The target is ARAD1C07722p: MAKPSVLFVCVHNAGRSQMAAGYLSHLAGDTIEVRSAGSAPANSINPVVVEAMLEEGIDIRNQKPKILTTDAVQASDVVITMGCGDACPVFPGKRYLDWKLDDPAGEGIDAVRTIRQEIRQRIEGLLELL

The starting nanobody, numbered sequentially along its chain, is: QVQLVESGGGVVQPGRSLRLSCAASGSTSSLYSMGWYRQAPGKQRELVASIIIGSGITNYADSVKGRFTISRDNSKNTMYLQMNSLKPEDTAVYYCYANRLNEGSLGWNEVEFYWGQGTQVTVSS

This is the structural model for those sequences.
Amino acid sequence: MAKPSVLFVCVHNAGRSQMAAGYLSHLAGDTIEVRSAGSAPANSINPVVVEAMLEEGIDIRNQKPKILTTDAVQASDVVITMGCGDACPVFPGKRYLDWKLDDPAGEGIDAVRTIRQEIRQRIEGLLELL
Amino acid sequence: QVQLVESGGGVVQPGRSLRLSCAASGSTSSLYSMGWYRQAPGKQRELVASIIIGSGITNYADSVKGRFTISRDNSKNTMYLQMNSLKPEDTAVYYCYANRLNEGSLGWNEVEFYWGQGTQVTVSS
Repeated sequence: MAKPSVLFVCVHNAGRSQMAAGYLSHLAGDTIEVRSAGSAPANSINPVVVEAMLEEGIDIRNQKPKILTTDAVQASDVVITMGCGDACPVFPGKRYLDWKLDDPAGEGIDAVRTIRQEIRQRIEGLLELL
Repeated sequence: QVQLVESGGGVVQPGRSLRLSCAASGSTSSLYSMGWYRQAPGKQRELVASIIIGSGITNYADSVKGRFTISRDNSKNTMYLQMNSLKPEDTAVYYCYANRLNEGSLGWNEVEFYWGQGTQVTVSS
């Protein structure tokens, strides 16, 4: 079986999609190809998000926000949007999810931890479906 | 369901322009996106351009960026492809498409695609 691929998309690719990609890579990165992108990427990853992920032993400091491309969507088996669903192109033969998640931008660590926990739960559920 | 009718294809010389139209009818109120694929003889069908109906965000194949422009008239459910600076490599049957996202089992979106019959574009000297 070909290695399945998952693309996480949010607006800035500095919070939600980076946390999701970090978790999935941490839990299953040797069996699942993981990508992330943003519809309007930020200049750098959210440092509070980096801190929150390090608390879980997941290091995303070197990740850079990236623009969403049609090639990235076409290359992925599963596409998961997080607050930017109407910016994502849709192609035949792909599976799509939309996760309604709070935006961590401008939030302190406690709010980011809450968003992180919701993402963790959704990632664990996703693994049971893949 | 959704019916799509293309028009505007033809034979033109390199460097000239064509404008394709795609009229959508039927159950069009919940469409997610519309766009154009093309298929040259012996090639696989490839995306040319798309527009997301709710946001108006457009996407283009690299081979047509800067030359082709997709637009939509919301009041008429009609989509257009303005093709400028045409090249022999643009020769293909052009297919209009539309899609709908339907909520499926376990929260997954099921994608339903509708296709037009195709219109021939030939660019030759």

All structures and binding effects here are computed rather than measured, so they may be mistaken.

## Round 1: E110D

E110D in the binder's CDR3 is predicted to be beneficial and becomes the reference. Neither acid holds a lasting contact with the target, so the effect is probably indirect. Elsewhere, binder G107 gains a backbone hydrogen bond with target D98, N99 bonds to the backbone of target V90, and Y37 meets target P92. Binder S55 and W108 give up some packing.

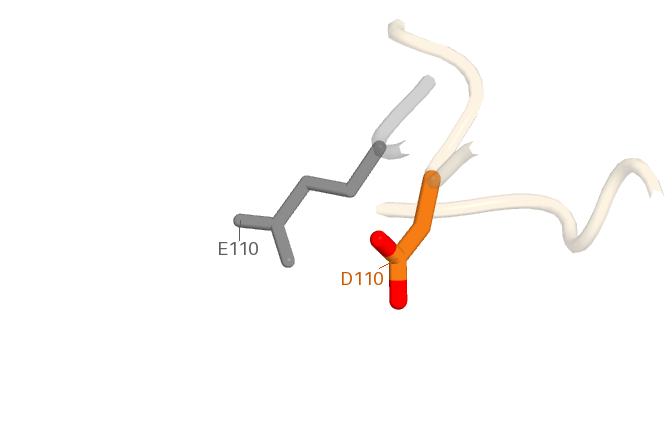
E110D, with no target residue near enough to draw; close-ups show the old side chain in gray, the new in orange and target residues in blue. In every panel, a dashed line is a polar contact in that particular model; the text follows the consensus of the predictions, so the two can differ.

## Round 2: N99F

N99F in CDR3 gives a large predicted loss. Asparagine hydrogen-bonds to the backbone of target V90, which a phenyl ring cannot do. The variant cannot be placed reliably, so the missing bond and the added bulk are only plausible causes.

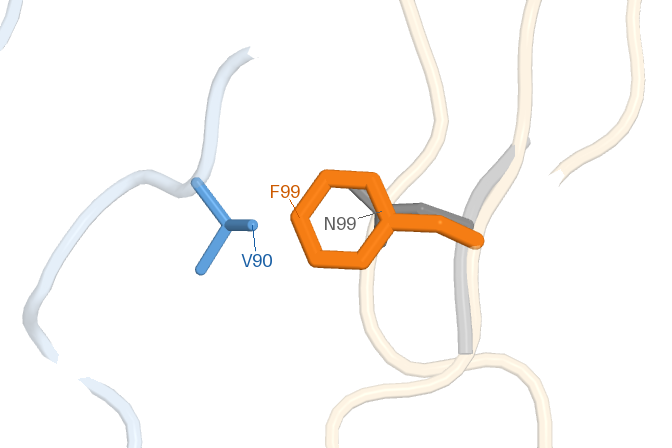
N99F laid onto the earlier design's pose, with target V90.

## Round 3: Y32D

Y32D in CDR1 is predicted to destabilize the complex severely. Tyrosine lies against target D86 and V90 and hydrogen-bonds to the backbone of C88. No dependable pose emerges with aspartate, which presumably falls short of these partners and brings negative charge toward D86.

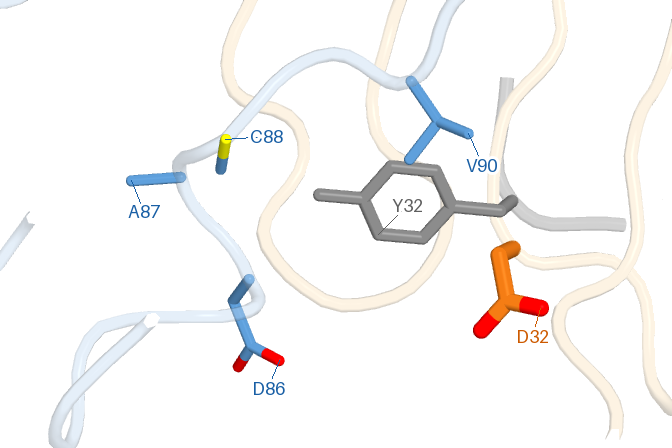
Y32D with target D86, A87, C88 and V90.

## Round 4: Y32F, L101M, L106M

Y32F, combined with L101M and L106M in CDR3, underperforms in silico. Without the hydroxyl, F32 retains target V90 but loses D86 and the bond to C88. M101 touches V90 as leucine does, while position 106 grazes target L129 instead of L97. Binder N99 and G107 also lose their hydrogen bonds. The hydroxyl is a reasonable suspect, but its effect is not isolated.

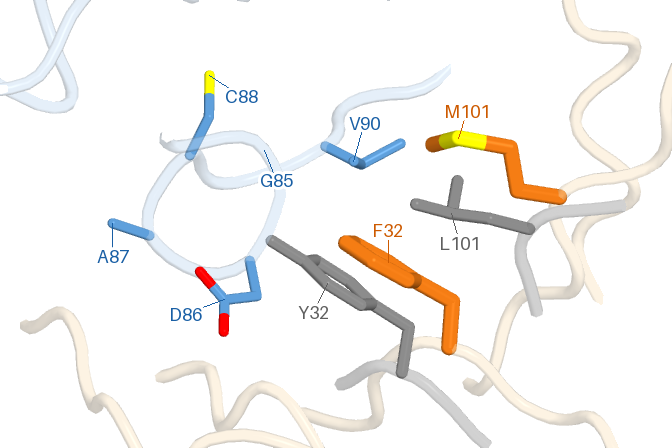
Y32F and L101M with target G85, D86, A87, C88 and V90.

## Round 5: L101Q

L101Q is predicted to be harmful. Leucine makes a nonpolar contact with target V90, for which a polar amide is probably a poor substitute. The variant's pose is too uncertain to confirm this.

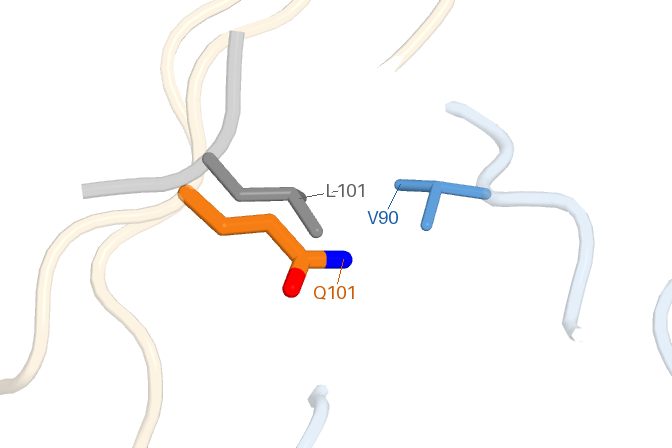
L101Q with target V90.

## Round 6: N109I

N109I in CDR3 brings a large predicted gain and joins E110D in the reference. Both residues rest against target Y96 and make a backbone-to-backbone hydrogen bond with it, and isoleucine also reaches D98. A hydrophobic side chain likely suits this strand's surface better and may shield the backbone bond from water.

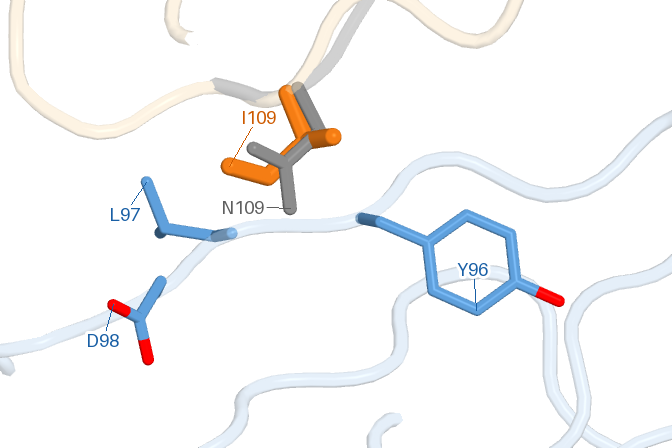
N109I with target Y96, L97 and D98.

## Round 7: I109L

I109L is predicted to be neutral, so isoleucine stays. Leucine preserves the backbone bond to target Y96 and the contacts with Y96 and D98. Where the side chain branches seems to matter little.

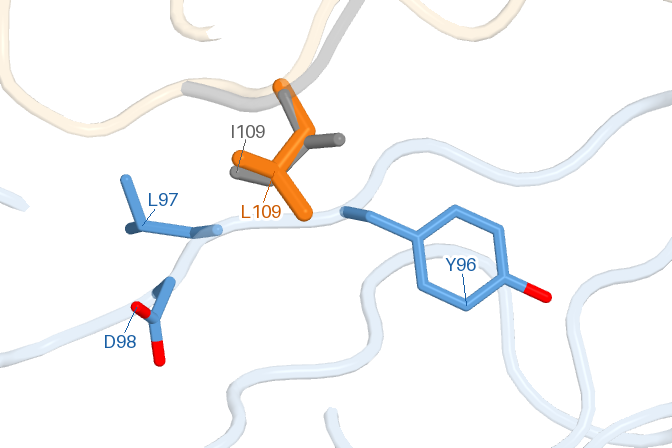
I109L with target Y96, L97 and D98.

## Round 8: E112T

E112T in CDR3 is predicted to be harmless but is not adopted. Neither side chain engages the target consistently, which fits the indifference to removing this charge.

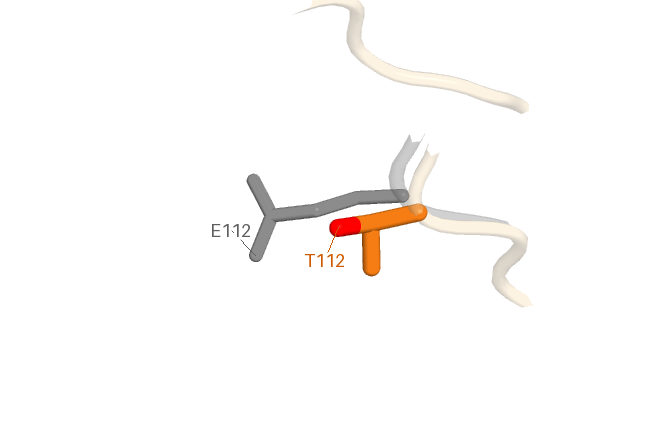
E112T, with no target residue close enough to show.

## Round 9: I52F, E103D, D110E

Together, I52F in CDR2 and E103D and D110E in CDR3 are predicted to be deleterious. F52 adds target C88 and P89 to isoleucine's contacts with D86 and A87, but binder I57 loses A87 and N99 loses its bond to V90. The shorter D103 drops the salt bridge to target K100. Position 110, still out of contact, undoes the first round's mutation. Any of these could contribute.

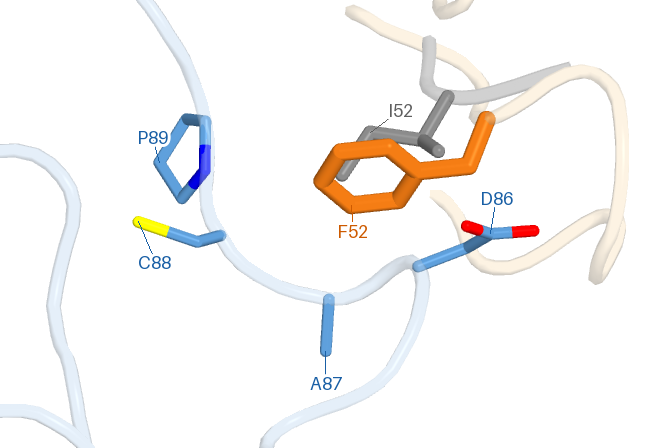
I52F with target D86, A87, C88 and P89.

## Round 10: N102K

N102K in CDR3 makes no appreciable difference in silico, and the reference stands. Neither residue has a persistent target partner. Binder N59 stops leaning on target T70, at no evident cost.

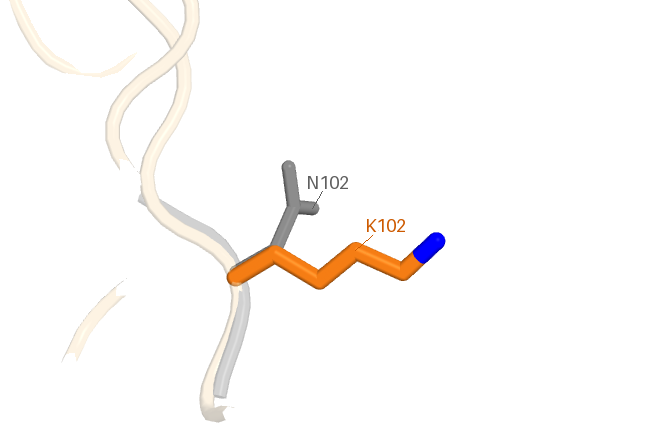
N102K, with no target residue in drawing range.

## Round 11: I109S

I109S is predicted to destabilize the complex. Serine keeps the backbone bond and contact with target Y96 but no longer reaches D98. As with the original asparagine, a small polar side chain appears to cover this strand poorly.

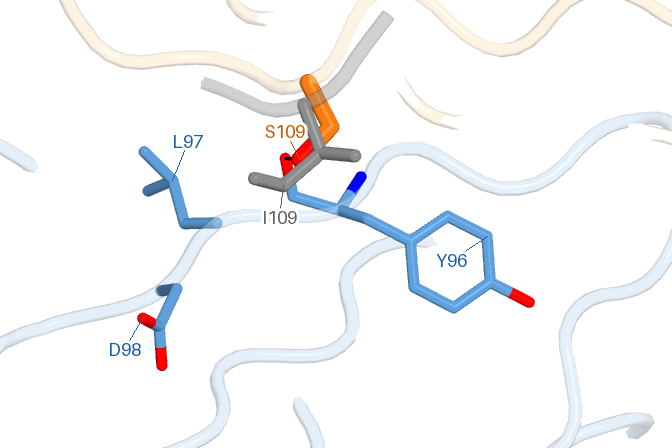
I109S with target Y96, L97 and D98.

## Round 12: I109M

With I109M the predicted effect is neutral, and isoleucine is retained. Methionine keeps both interactions with target Y96 and, like serine, loses D98. That contact therefore looks dispensable, and nonpolar bulk beside Y96 better explains the series.

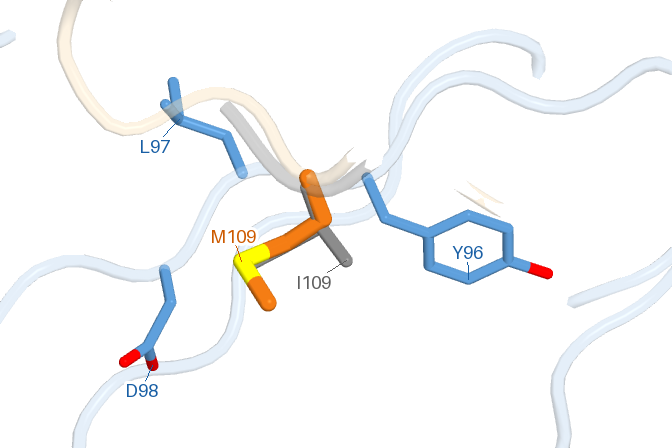
I109M with target Y96, L97 and D98.

## Round 13: F113V

F113V in CDR3 is predicted to be harmless, leaving the reference unchanged. Phenylalanine spans target V90, F91 and P92, whereas valine only brushes P92. Binder N59 picks up target P89, but the contacts do not really explain why losing the ring costs so little.

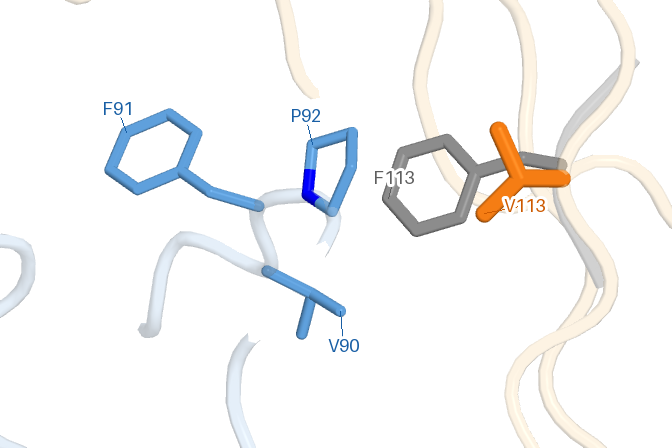
F113V with target V90, F91 and P92.

## Round 14: Y32K, I52N, I109R

The combination of Y32K, I52N and I109R produces a predicted loss. K32 bonds to the backbone of target D86 and C88 and still touches V90. N52 trades nonpolar contact with D86 and A87 for a bond to D86's backbone, while binder S55 and I57 lose their links to D86's backbone and A87, respectively. R109 keeps isoleucine's contacts and forms a salt bridge with target D98, but sits near the positive K100. The new polar interactions may not repay the cost of shedding water, though no single mutation can be blamed.

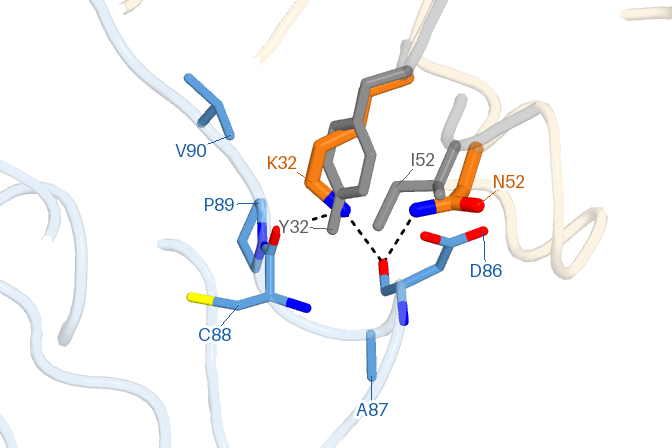
Y32K and I52N with target D86, A87, C88, P89 and V90.

## Round 15: Y32N, I57L, N59D

Y32N, with I57L and N59D in CDR2, underperforms in silico by a wide margin. N32 retains only a glancing contact with target V90, L57 leaves A87, and D59 hydrogen-bonds to T70 where asparagine rested against it. Binder S55 and N99 lose their bonds to the target backbone. The result echoes Y32D, suggesting that a short residue at 32 is costly, although the other mutations may contribute.

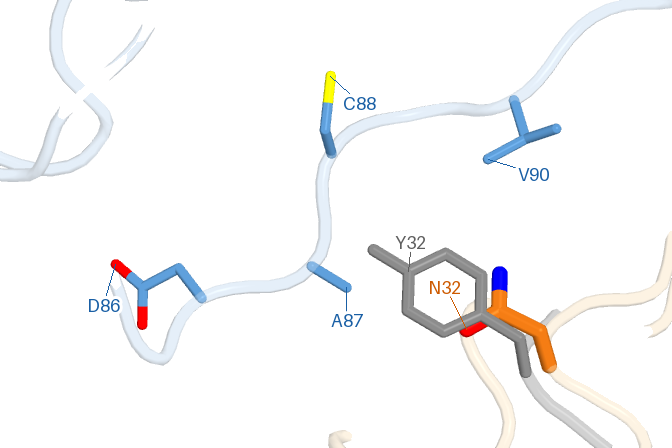
Y32N with target D86, A87, C88 and V90.

## Round 16: I52F

On its own, I52F is predicted to be harmful. The ring again adds target C88 and P89, and again binder I57 loses A87 and N99 loses its bond to V90. Extra bulk probably shifts the fit against this target loop, so touching more residues does not help.

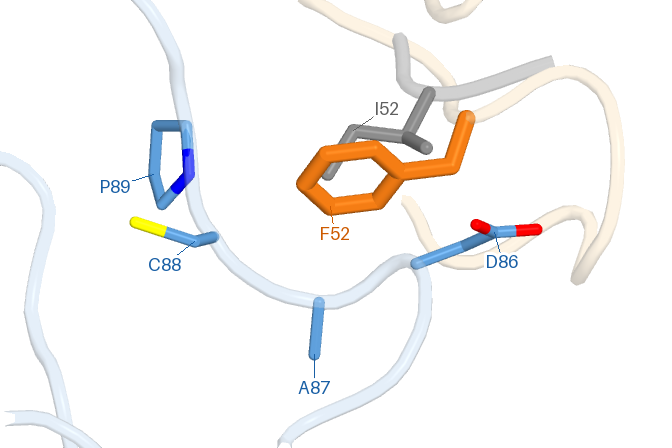
I52F with target D86, A87, C88 and P89.

## Round 17: T28V, N102K, E112T

T28V in CDR1, together with N102K and E112T, outperforms the reference in silico, and all three are kept. None of these positions contacts the target consistently before or after, and binder N59 stops resting against target T70, so the contacts leave the gain unexplained. N102K and E112T are each neutral alone, but T28V is never tested separately, so either it or the combination could be responsible.

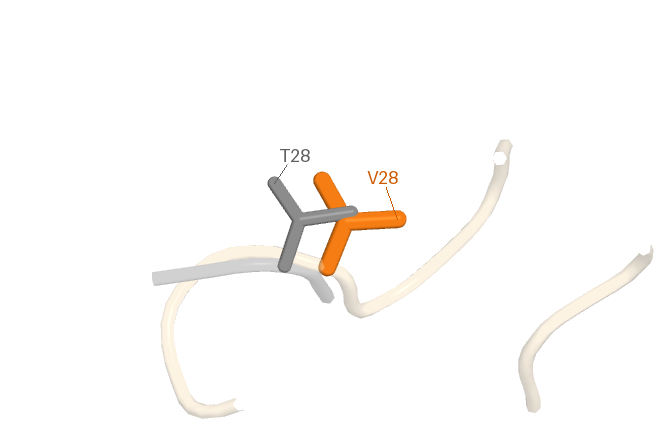
T28V, with no target residue near enough to draw.

## What the predictions favor

The best design carries T28V, N102K, N109I, E110D and E112T. It far outperforms the start in silico, with moderate confidence in the modelled interface.

Its sequence is: QVQLVESGGGVVQPGRSLRLSCAASGSVSSLYSMGWYRQAPGKQRELVASIIIGSGITNYADSVKGRFTISRDNSKNTMYLQMNSLKPEDTAVYYCYANRLKEGSLGWIDVTFYWGQGTQVTVSS

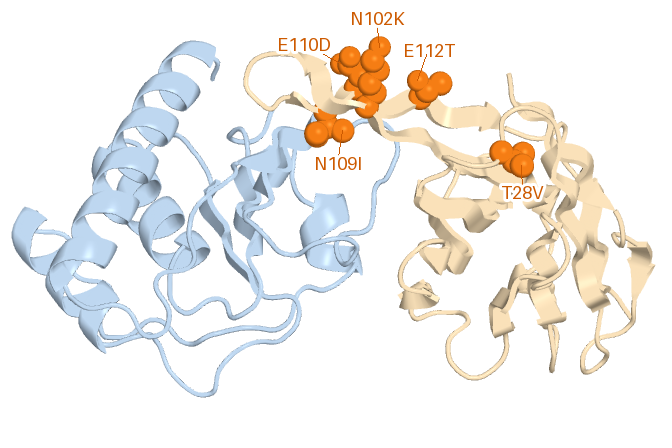
The final complex, with the target in pale blue, the binder in pale orange and side chains that differ from the start as orange spheres.

The predictions favor a binder that grips two neighboring surfaces. On the target loop from D86 to P92, they favor tyrosine at binder position 32, which offers both a ring and a hydrogen bond, asparagine at 99 to meet V90's backbone, and a nonpolar residue such as leucine at 101. Isoleucine fits better than phenylalanine at 52, while 113 tolerates valine.

Along the target strand from R95 to D98, binder G107 and I109 make backbone hydrogen bonds, and W108 lies across V78, R95, Y96, L97 and L129, though no mutation tests it. The clearest gain comes from a sizeable hydrophobic side chain at 109, where isoleucine, leucine and methionine do about equally well. Nearby, binder E103 pairs with target K100, and aspartate is preferred to glutamate at 110 despite making no lasting contact.

The changes to avoid, by these predictions, are short polar residues at 32 or 109, glutamine at 101, and phenylalanine at 52 or 99.